The binder covered a surface of β-strands and adjoining loops on a PilZ domain-containing protein from unclassified Candidatus Rokubacteria. It was an 80-residue minibinder that met this surface with two helices and the loop between them. All structures and changes in binding described here were computed, and none was measured in the laboratory.

Target sequence: MEEKRKHPRARVYWDVTVWKVSVEDETGTQWDGETVDLSPGGVKVRFAGTLEPGTQVTLIFAPPDGGPIISARASVVRRDARGHSFAFAALSYADYVRLQKMVKART

Starting design: MKKKLTKKKRKKFYKKTLKVVLRFLRKQKKKGNAKGFDVADLFVSAYEQMVGDEPDDESVKELIKKAYKILDKKYKKIIQ

A model of the two together, with the target as the first chain:
């Protein structure tokens, strides 16, 4: 009982849309992906794109229960074999709580 | 040292941003995710991704107000 990880992180696969908009692409680009994990300041997402660190996106979380969509502005921190880590730039406390409840409900 | 966009460029990016948001919302409707979007927040997020940081000034605030009125009306039609 000395293992000091908090409870095992939920391996939660929530649907998430990664939405990137740029000057050169007036239609924008969307990828469908899934969460790998969630922390207070960010989220790791697996999707079929490759984004450079510092890239700004909007992350769209669709609750499986049909509740209100959560949108969060975020930037890429890093990418590894398991996905892209994003840091939230703008996420209201109410939306953060809702997002945590969604992640927790899947454990 | 933030640089201000010209009025002409700001109007161009405003129009592009409206199109991008509406296209996004229509795609989301096809996925069944039509409800619950804050269209003003979507506009601001897309605009900032497109133009980067802009100084906080009255013309930008007024642009967001105009965009919200247009998007709110069109979004309601999309989700009907």
């Amino acid at each position: 009982m000395e293992e000091k990880r908090k409870h095992p992180r939920a391996r939660v696969y929530w649907d998430v849309t990664v939405w990137k908009v740029s000057v050169e692409d007036e239609t924008g680009t969307q990828w469908d992906g899934e969460t790998v994990d969630l922390s207070p300041g960010g989220v790791k997402v697996r999707f079929a794109g490759t984004l450079e660190p510092g890239t700004q996106v909007t992350l769209i979380f669709a609750p499986p229960d049909g509740g209100p969509i959560i949108s969060a502005r975020a930037s890429v921190v890093r990418r590894d074999a398991r996905g892209h880590s994003f840091a939230f730039a703008a996420l209201s406390y109410a939306d953060y709580v809702r997002l945590q409840k969604m992640v927790k409900a899947r454990t | 040292m933030k640089k201000k966009l010209t009025k002409k460029k700001r109007k161009k990016f405003y129009k592009k941003t409206l199109k991008v948001v509406l296209r996004f919302l229509r795609k989301q409707k096809k996925k069944g995710n039509a409800k619950g979007f804050d269209v003003a927040d979507l506009f601001v997020s897309a605009y900032e991704q497109m133009v980067g940081d802009e100084p906080d000034d009255e013309s930008v605030k007024e642009l967001i107000k105009k965009a919200y009125k247009i998007l709110d009306k069109k979004y309601k039609k999309i989700i009907q």

Round 1 made the binder edits F13V and V20S in the first helix. F13 had grazed target V23, and V20 had rested on target W19, V21 and T27. Against the target, the edited form was predicted to perform better than the starting design. V13 remained marginal, while S20 hydrogen-bonded to the backbone of target E26 and binder M50 gained contact with target S22. A small polar side chain may suit the exposed backbone of this loop, although neither edit was tested alone. Both were carried forward.

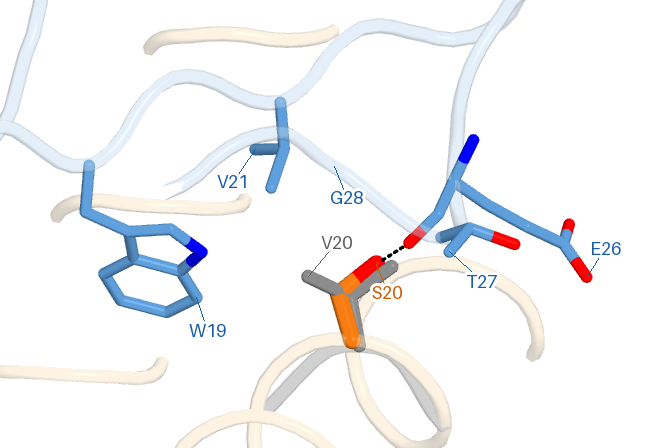
V20S near target W19, V21, E26 and T27, with the old side chain gray, the new one orange and target residues blue. Dashes in these pictures mark polar contacts in a single prediction; the text goes by what most predictions agree on, which may be fewer bonds.

Round 2 introduced F24N and K31L. F24 had lain against target W19, Q30 and I60, and K31 had formed a salt bridge with target D32. In this variant, the modelled association was weaker than in the best design so far. N24 no longer reached target I60, L31 only brushed target T17 and D32, and binder Q28 lost its hydrogen bond to target Q30. Reduced hydrophobic cover and the missing charge pair could each have contributed.

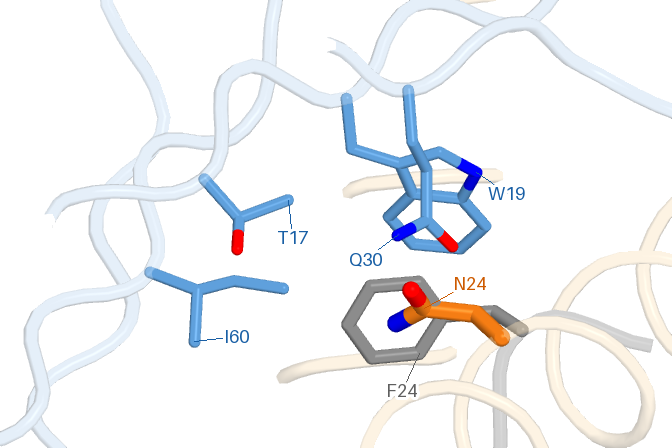
F24N beside target T17, W19, Q30 and I60.

Round 3 paired V21M with N33W. Binder V21 had only skimmed target W19, as had N33 target A62. With these edits in place, predicted binding was weaker than for the best design so far. M21 settled against target W19 and W33 against target D15 and A62, but binder S20 and M50 lost their contacts with target E26. The added bulk may have shifted the binder away from that loop.

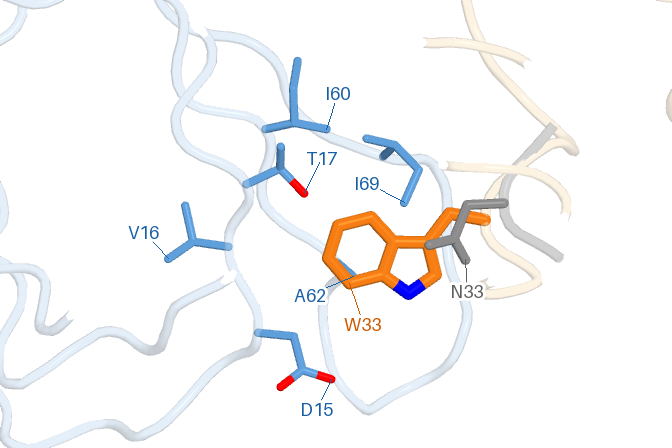
N33W near target D15, A62 and I69.

Round 4 combined D41A, L42M and M50L in the second helix. D41 had lightly touched target S71, and L42 target W19 and I60, while M50 had lain along target V21, S22, V23 and E26. In terms of predicted binding, the edits left the binder on par with the best design so far, and they were not kept. A41 stayed peripheral, M42 met target W19, and L50 retained its predecessor's partners except E26. Gains and losses along the first helix may also have offset each other.

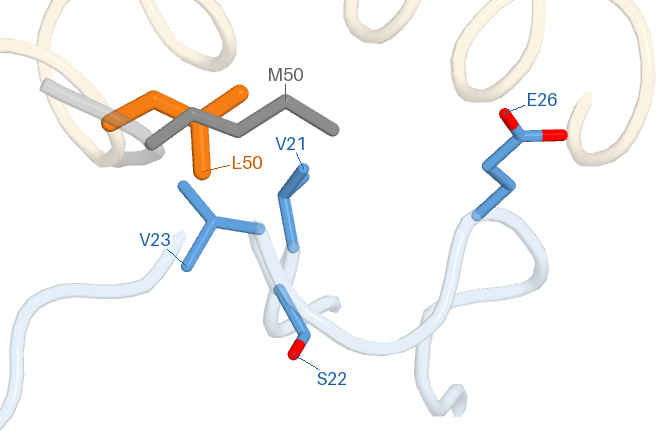
M50L beside target V21, S22, V23 and E26.

Round 5 tested F24Y, F37M and S45E. F24 had contacted target W19, Q30 and I60, F37 had covered target I60 and I69, and S45 had hydrogen-bonded to target T58. This form was predicted to perform far worse than the best design so far. No reliable binding arrangement emerged, so new contacts could not be read. Altering both phenylalanines around target I60 may have disrupted a hydrophobic patch, though the new charge at position 45 could also have mattered.

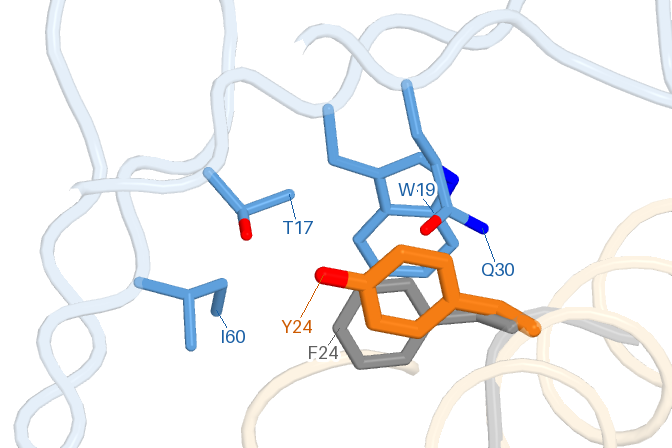
F24Y laid onto the earlier design's pose, near target W19, Q30 and I60.

Round 6 made A46V and M50E. A46 had sat against target W19, and M50 along target V21, S22, V23 and E26. The computed association was far weaker than in the best design so far. The variant could not be placed with confidence. A branched valine may have crowded the tryptophan, and glutamate would have put negative charge beside target valines and the acidic E26.

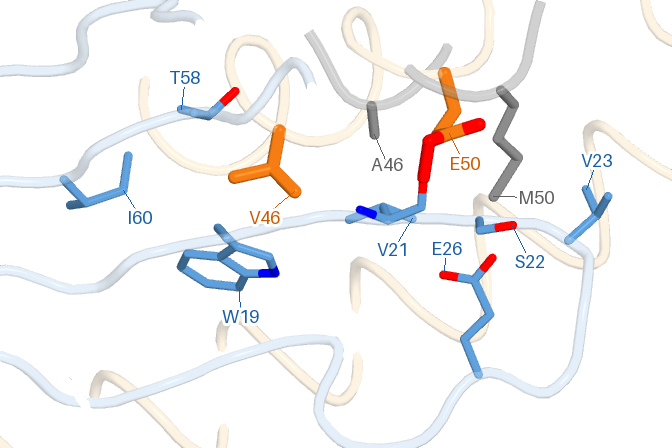
M50E and A46V near target W19, V21, V23 and E26.

Round 7 brought in K16P, F37Y and E48N. K16 had contacted target V23 and E26, hydrogen-bonding to the V23 backbone. F37 had rested on target I60 and I69, and E48 had formed a salt bridge with target R73. With these edits, binding was predicted to be far weaker than for the best design so far. The complex was too uncertain to interpret. Proline was a plausible cause, since it would both remove the lysine's hydrogen bond and strain the first helix.

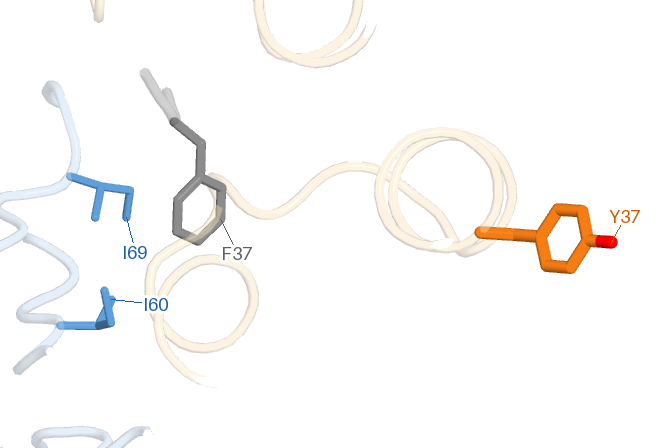
F37Y laid onto the earlier design's pose, near target I60 and I69.

Round 8 joined S45H with E48N. S45 had hydrogen-bonded to target T58, and E48 had paired with target R73. In terms of predicted binding, the edits made the binder superior to the best design so far. H45 spread across target T58, S71, A72 and R73 and hydrogen-bonded to the S71 backbone, while N48 still touched R73 without a salt bridge. The imidazole ring probably covered strand surface that serine could not reach, although its contribution was not isolated. Both edits were retained, suggesting that E48N alone had not caused the previous round's loss.

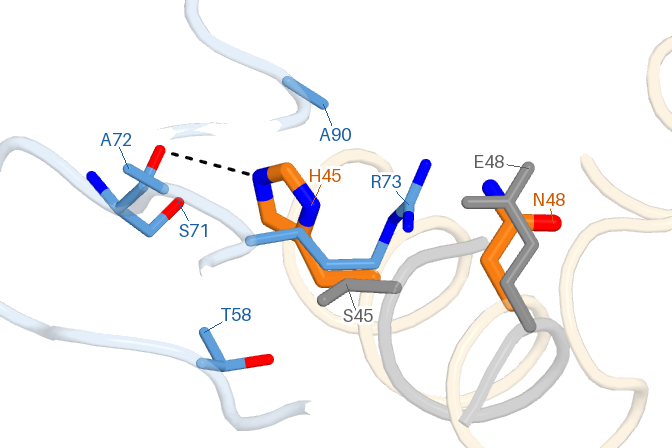
S45H and E48N beside target T58, S71, A72 and R73.

Round 9 applied R23S, K31D and A46E. Binder R23 had leaned on target T27, K31 had paired with target D32, and A46 had faced target W19. This form was expected to perform far worse against the target than the best design so far. It had no dependable placement. Aspartate at position 31 would have turned attraction into repulsion, and glutamate at 46 would have pressed a larger, charged group against the tryptophan.

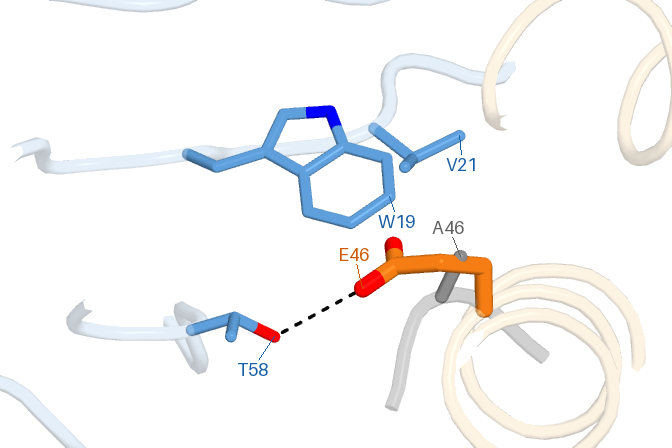
A46E near target W19, V21 and T58.

Round 10 tried S20V and D41A. S20 had hydrogen-bonded to the backbone of target E26, and D41, by this stage, to target S71. The modelled association was weaker than in the best design so far. V20 touched target W19, V21, E26 and T27 but could not supply the side-chain hydrogen bond, and A41 scarcely reached target S71. Together with round 1, this suggested that polar bonding at position 20 was worth more than extra packing, though D41A may have shared the cost.

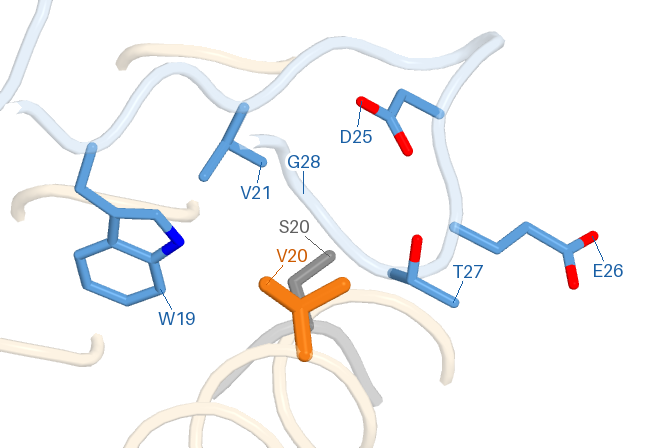
S20V near target W19, V21, E26 and T27.

Round 11 made S20P and D53S. S20 had bonded to the target E26 backbone, and D53 had formed a salt bridge with target R73. With these edits, predicted binding was far weaker than for the best design so far. No trustworthy complex was obtained. Proline would have removed the hydroxyl and probably distorted the helix, while serine at position 53 gave up the charge pair.

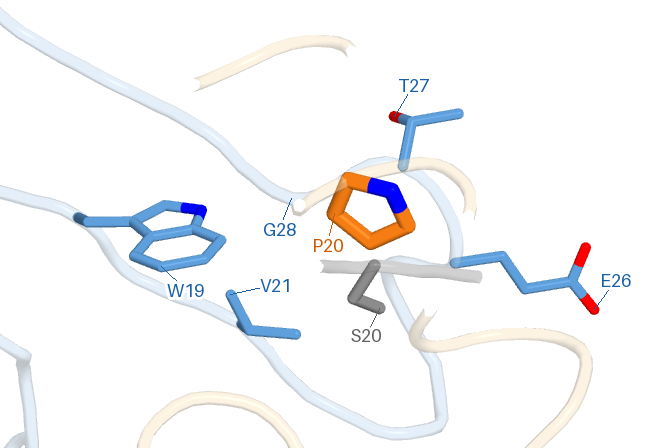
S20P near target W19, V21, E26 and T27.

Round 12 combined H45L and D53R. H45 had spanned target T58, S71, A72 and R73, with a hydrogen bond to the S71 backbone, and D53 had paired with target R73. In computed binding, the edits made the binder far inferior to the best design so far. L45 kept only target T58 and R73, and R53 found no stable partner. Leucine's narrower coverage and the placement of a positive charge near the target arginine were both likely costs.

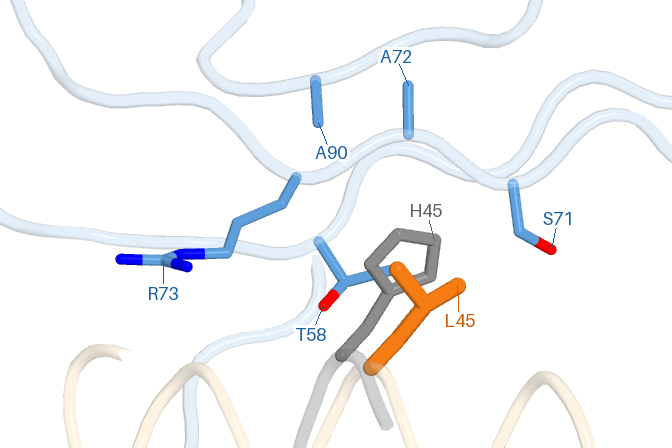
H45L beside target T58, S71, A72 and R73.

Round 13 introduced R23A, Q28K and Q49M. Binder R23 had touched target T27, and Q28 had hydrogen-bonded to target Q30. Q49 had contacted target V21, Q56 and V57 and hydrogen-bonded to target T58 and the W19 and V21 backbone. This form was predicted to perform better than the best design so far. A23 made only glancing contact, K28 hydrogen-bonded to target T17, and M49 nestled against target W19, V21, V57 and T58. Binder K16 also gained a salt bridge with target E26. Methionine may have suited this largely nonpolar patch well enough to outweigh the lost hydrogen bonds, but the edits were not separated. All three were carried forward.

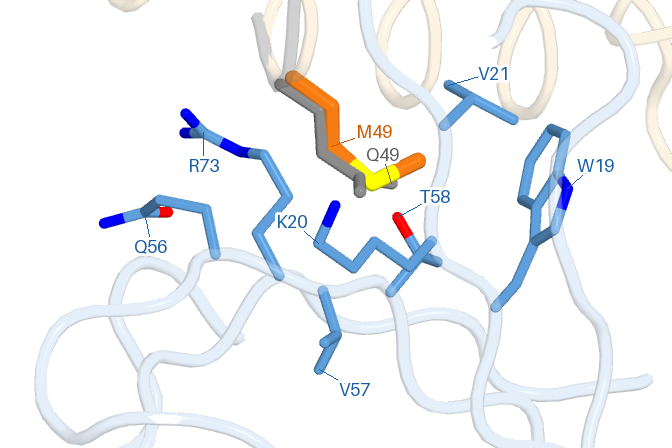
Q49M among target W19, V21, V57 and T58.

Round 14 tested K16L, A34F and M50L. K16 had held the target V23 backbone by a hydrogen bond and target E26 by a salt bridge. A34 had no persistent contact, and M50 had lined target V21, S22, V23 and E26. The predicted association was far weaker than in the best design so far. L16 merely touched target E26, F34 found no partner, and L50 again fell short of E26. Since M50L had been tolerated in round 4, losing the lysine's polar contacts was a plausible cause, though the background had changed.

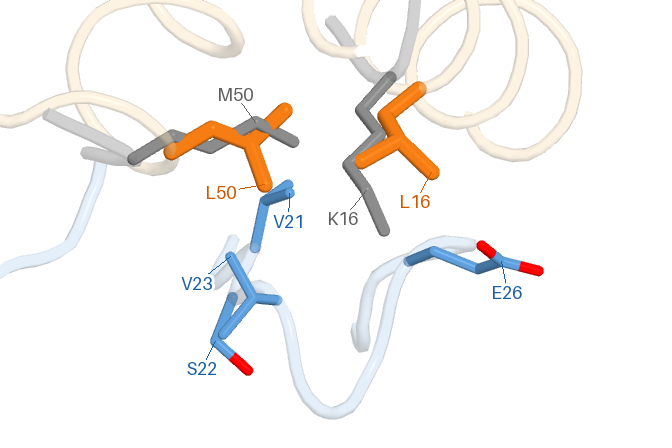
M50L and K16L beside target V21, S22, V23 and E26.

Round 15 paired G36D with M50L. G36, in the binder's loop, had grazed target I69, and M50 had contacted target V21, S22, V23 and E26. With these edits, modelled binding was far weaker than for the best design so far. The binder's position was left unresolved. Aspartate may have restricted the loop or sat poorly beside the isoleucine, and leucine may have been less acceptable here than in round 4.

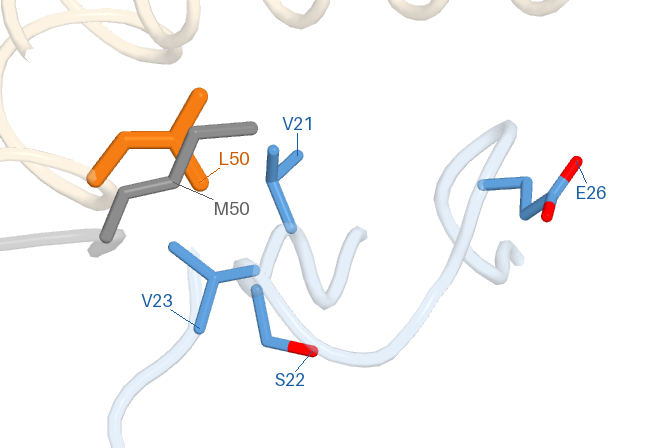
M50L near target V21, S22, V23 and E26.

Round 16 made Y14S and M50I. Binder Y14 had no lasting target contact, whereas M50 had followed target V21, S22, V23 and E26. In terms of predicted binding, the edits left the binder far inferior to the best design so far. No credible complex was available to explain the result. Branched isoleucine may have fitted the loop poorly, or removing the tyrosine may have loosened the binder's own fold.

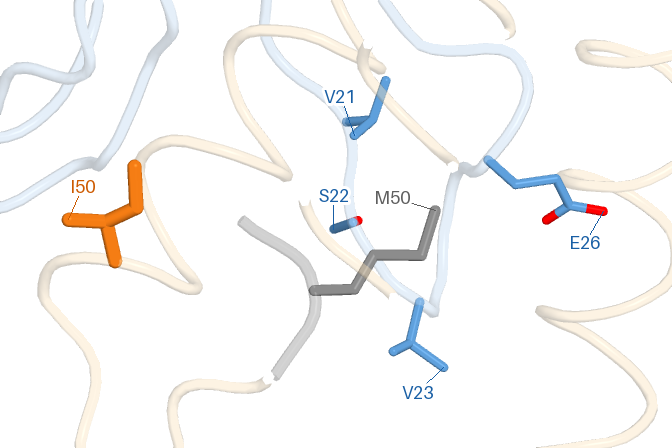
M50I laid onto the earlier design's pose, near target V21, S22, V23 and E26.

Round 17 combined F24L, K31L and M50E. F24 had contacted target W19, Q30 and I60, with a backbone hydrogen bond to Q30. K31 had paired with target D32, and M50 had lain along target V21, S22, V23 and E26. This form was predicted to perform far worse than the best design so far. Its placement was uncertain, but the edits removed an aromatic ring and a salt bridge and put an acid near target E26, any of which could have hurt.

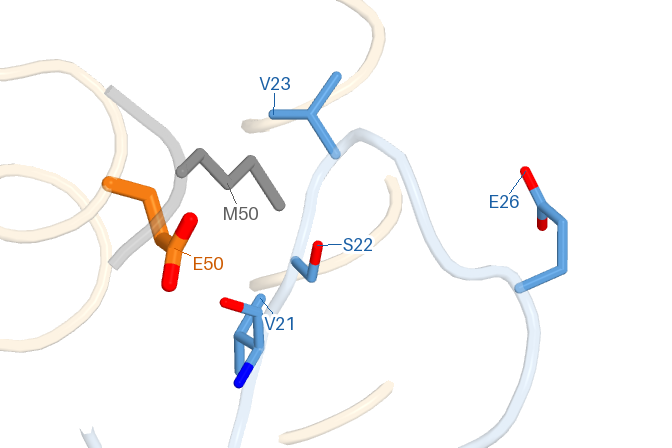
M50E near target V21, S22, V23 and E26.

The best design overall came from round 13 and carried F13V, V20S, R23A, Q28K, S45H, E48N and Q49M. It had a confidently modelled interface and was predicted to bind far better than the starting design.

Final design: MKKKLTKKKRKKVYKKTLKSVLAFLRKKKKKGNAKGFDVADLFVHAYNMMVGDEPDDESVKELIKKAYKILDKKYKKIIQ

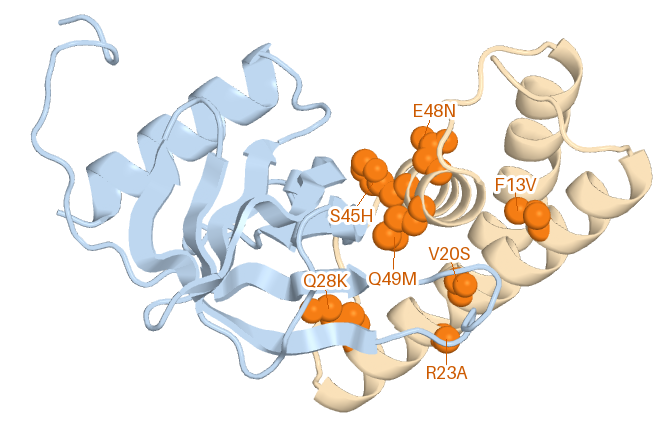
The whole final complex, with the target pale blue, the binder pale orange and side chains that differ from the start as orange spheres.

The predictions favored a hydrophobic center with polar contacts around it, although the edits came in groups and single-position preferences remained inferences. Target W19 and its neighbors were best served by an aromatic F24, a small A46, a nonpolar L42 and a flexible M49 on the binder, with F37 covering target I69. The target loop from V21 to E26 suited a long, nonpolar M50, a positive K16 and a small hydrogen-bonding S20. At the edges, the favored design placed K28 by target T17, K31 opposite target D32 and H45 across target T58 and S71 to R73, while binder E54 supplied an acidic partner for R73. The predictions argued against prolines in the first helix, larger or charged residues at binder position 46, acids at 31, 36 or 50, a positive charge at 53, and trading polar anchors for hydrophobic contact at 16, 20, 31 or 45.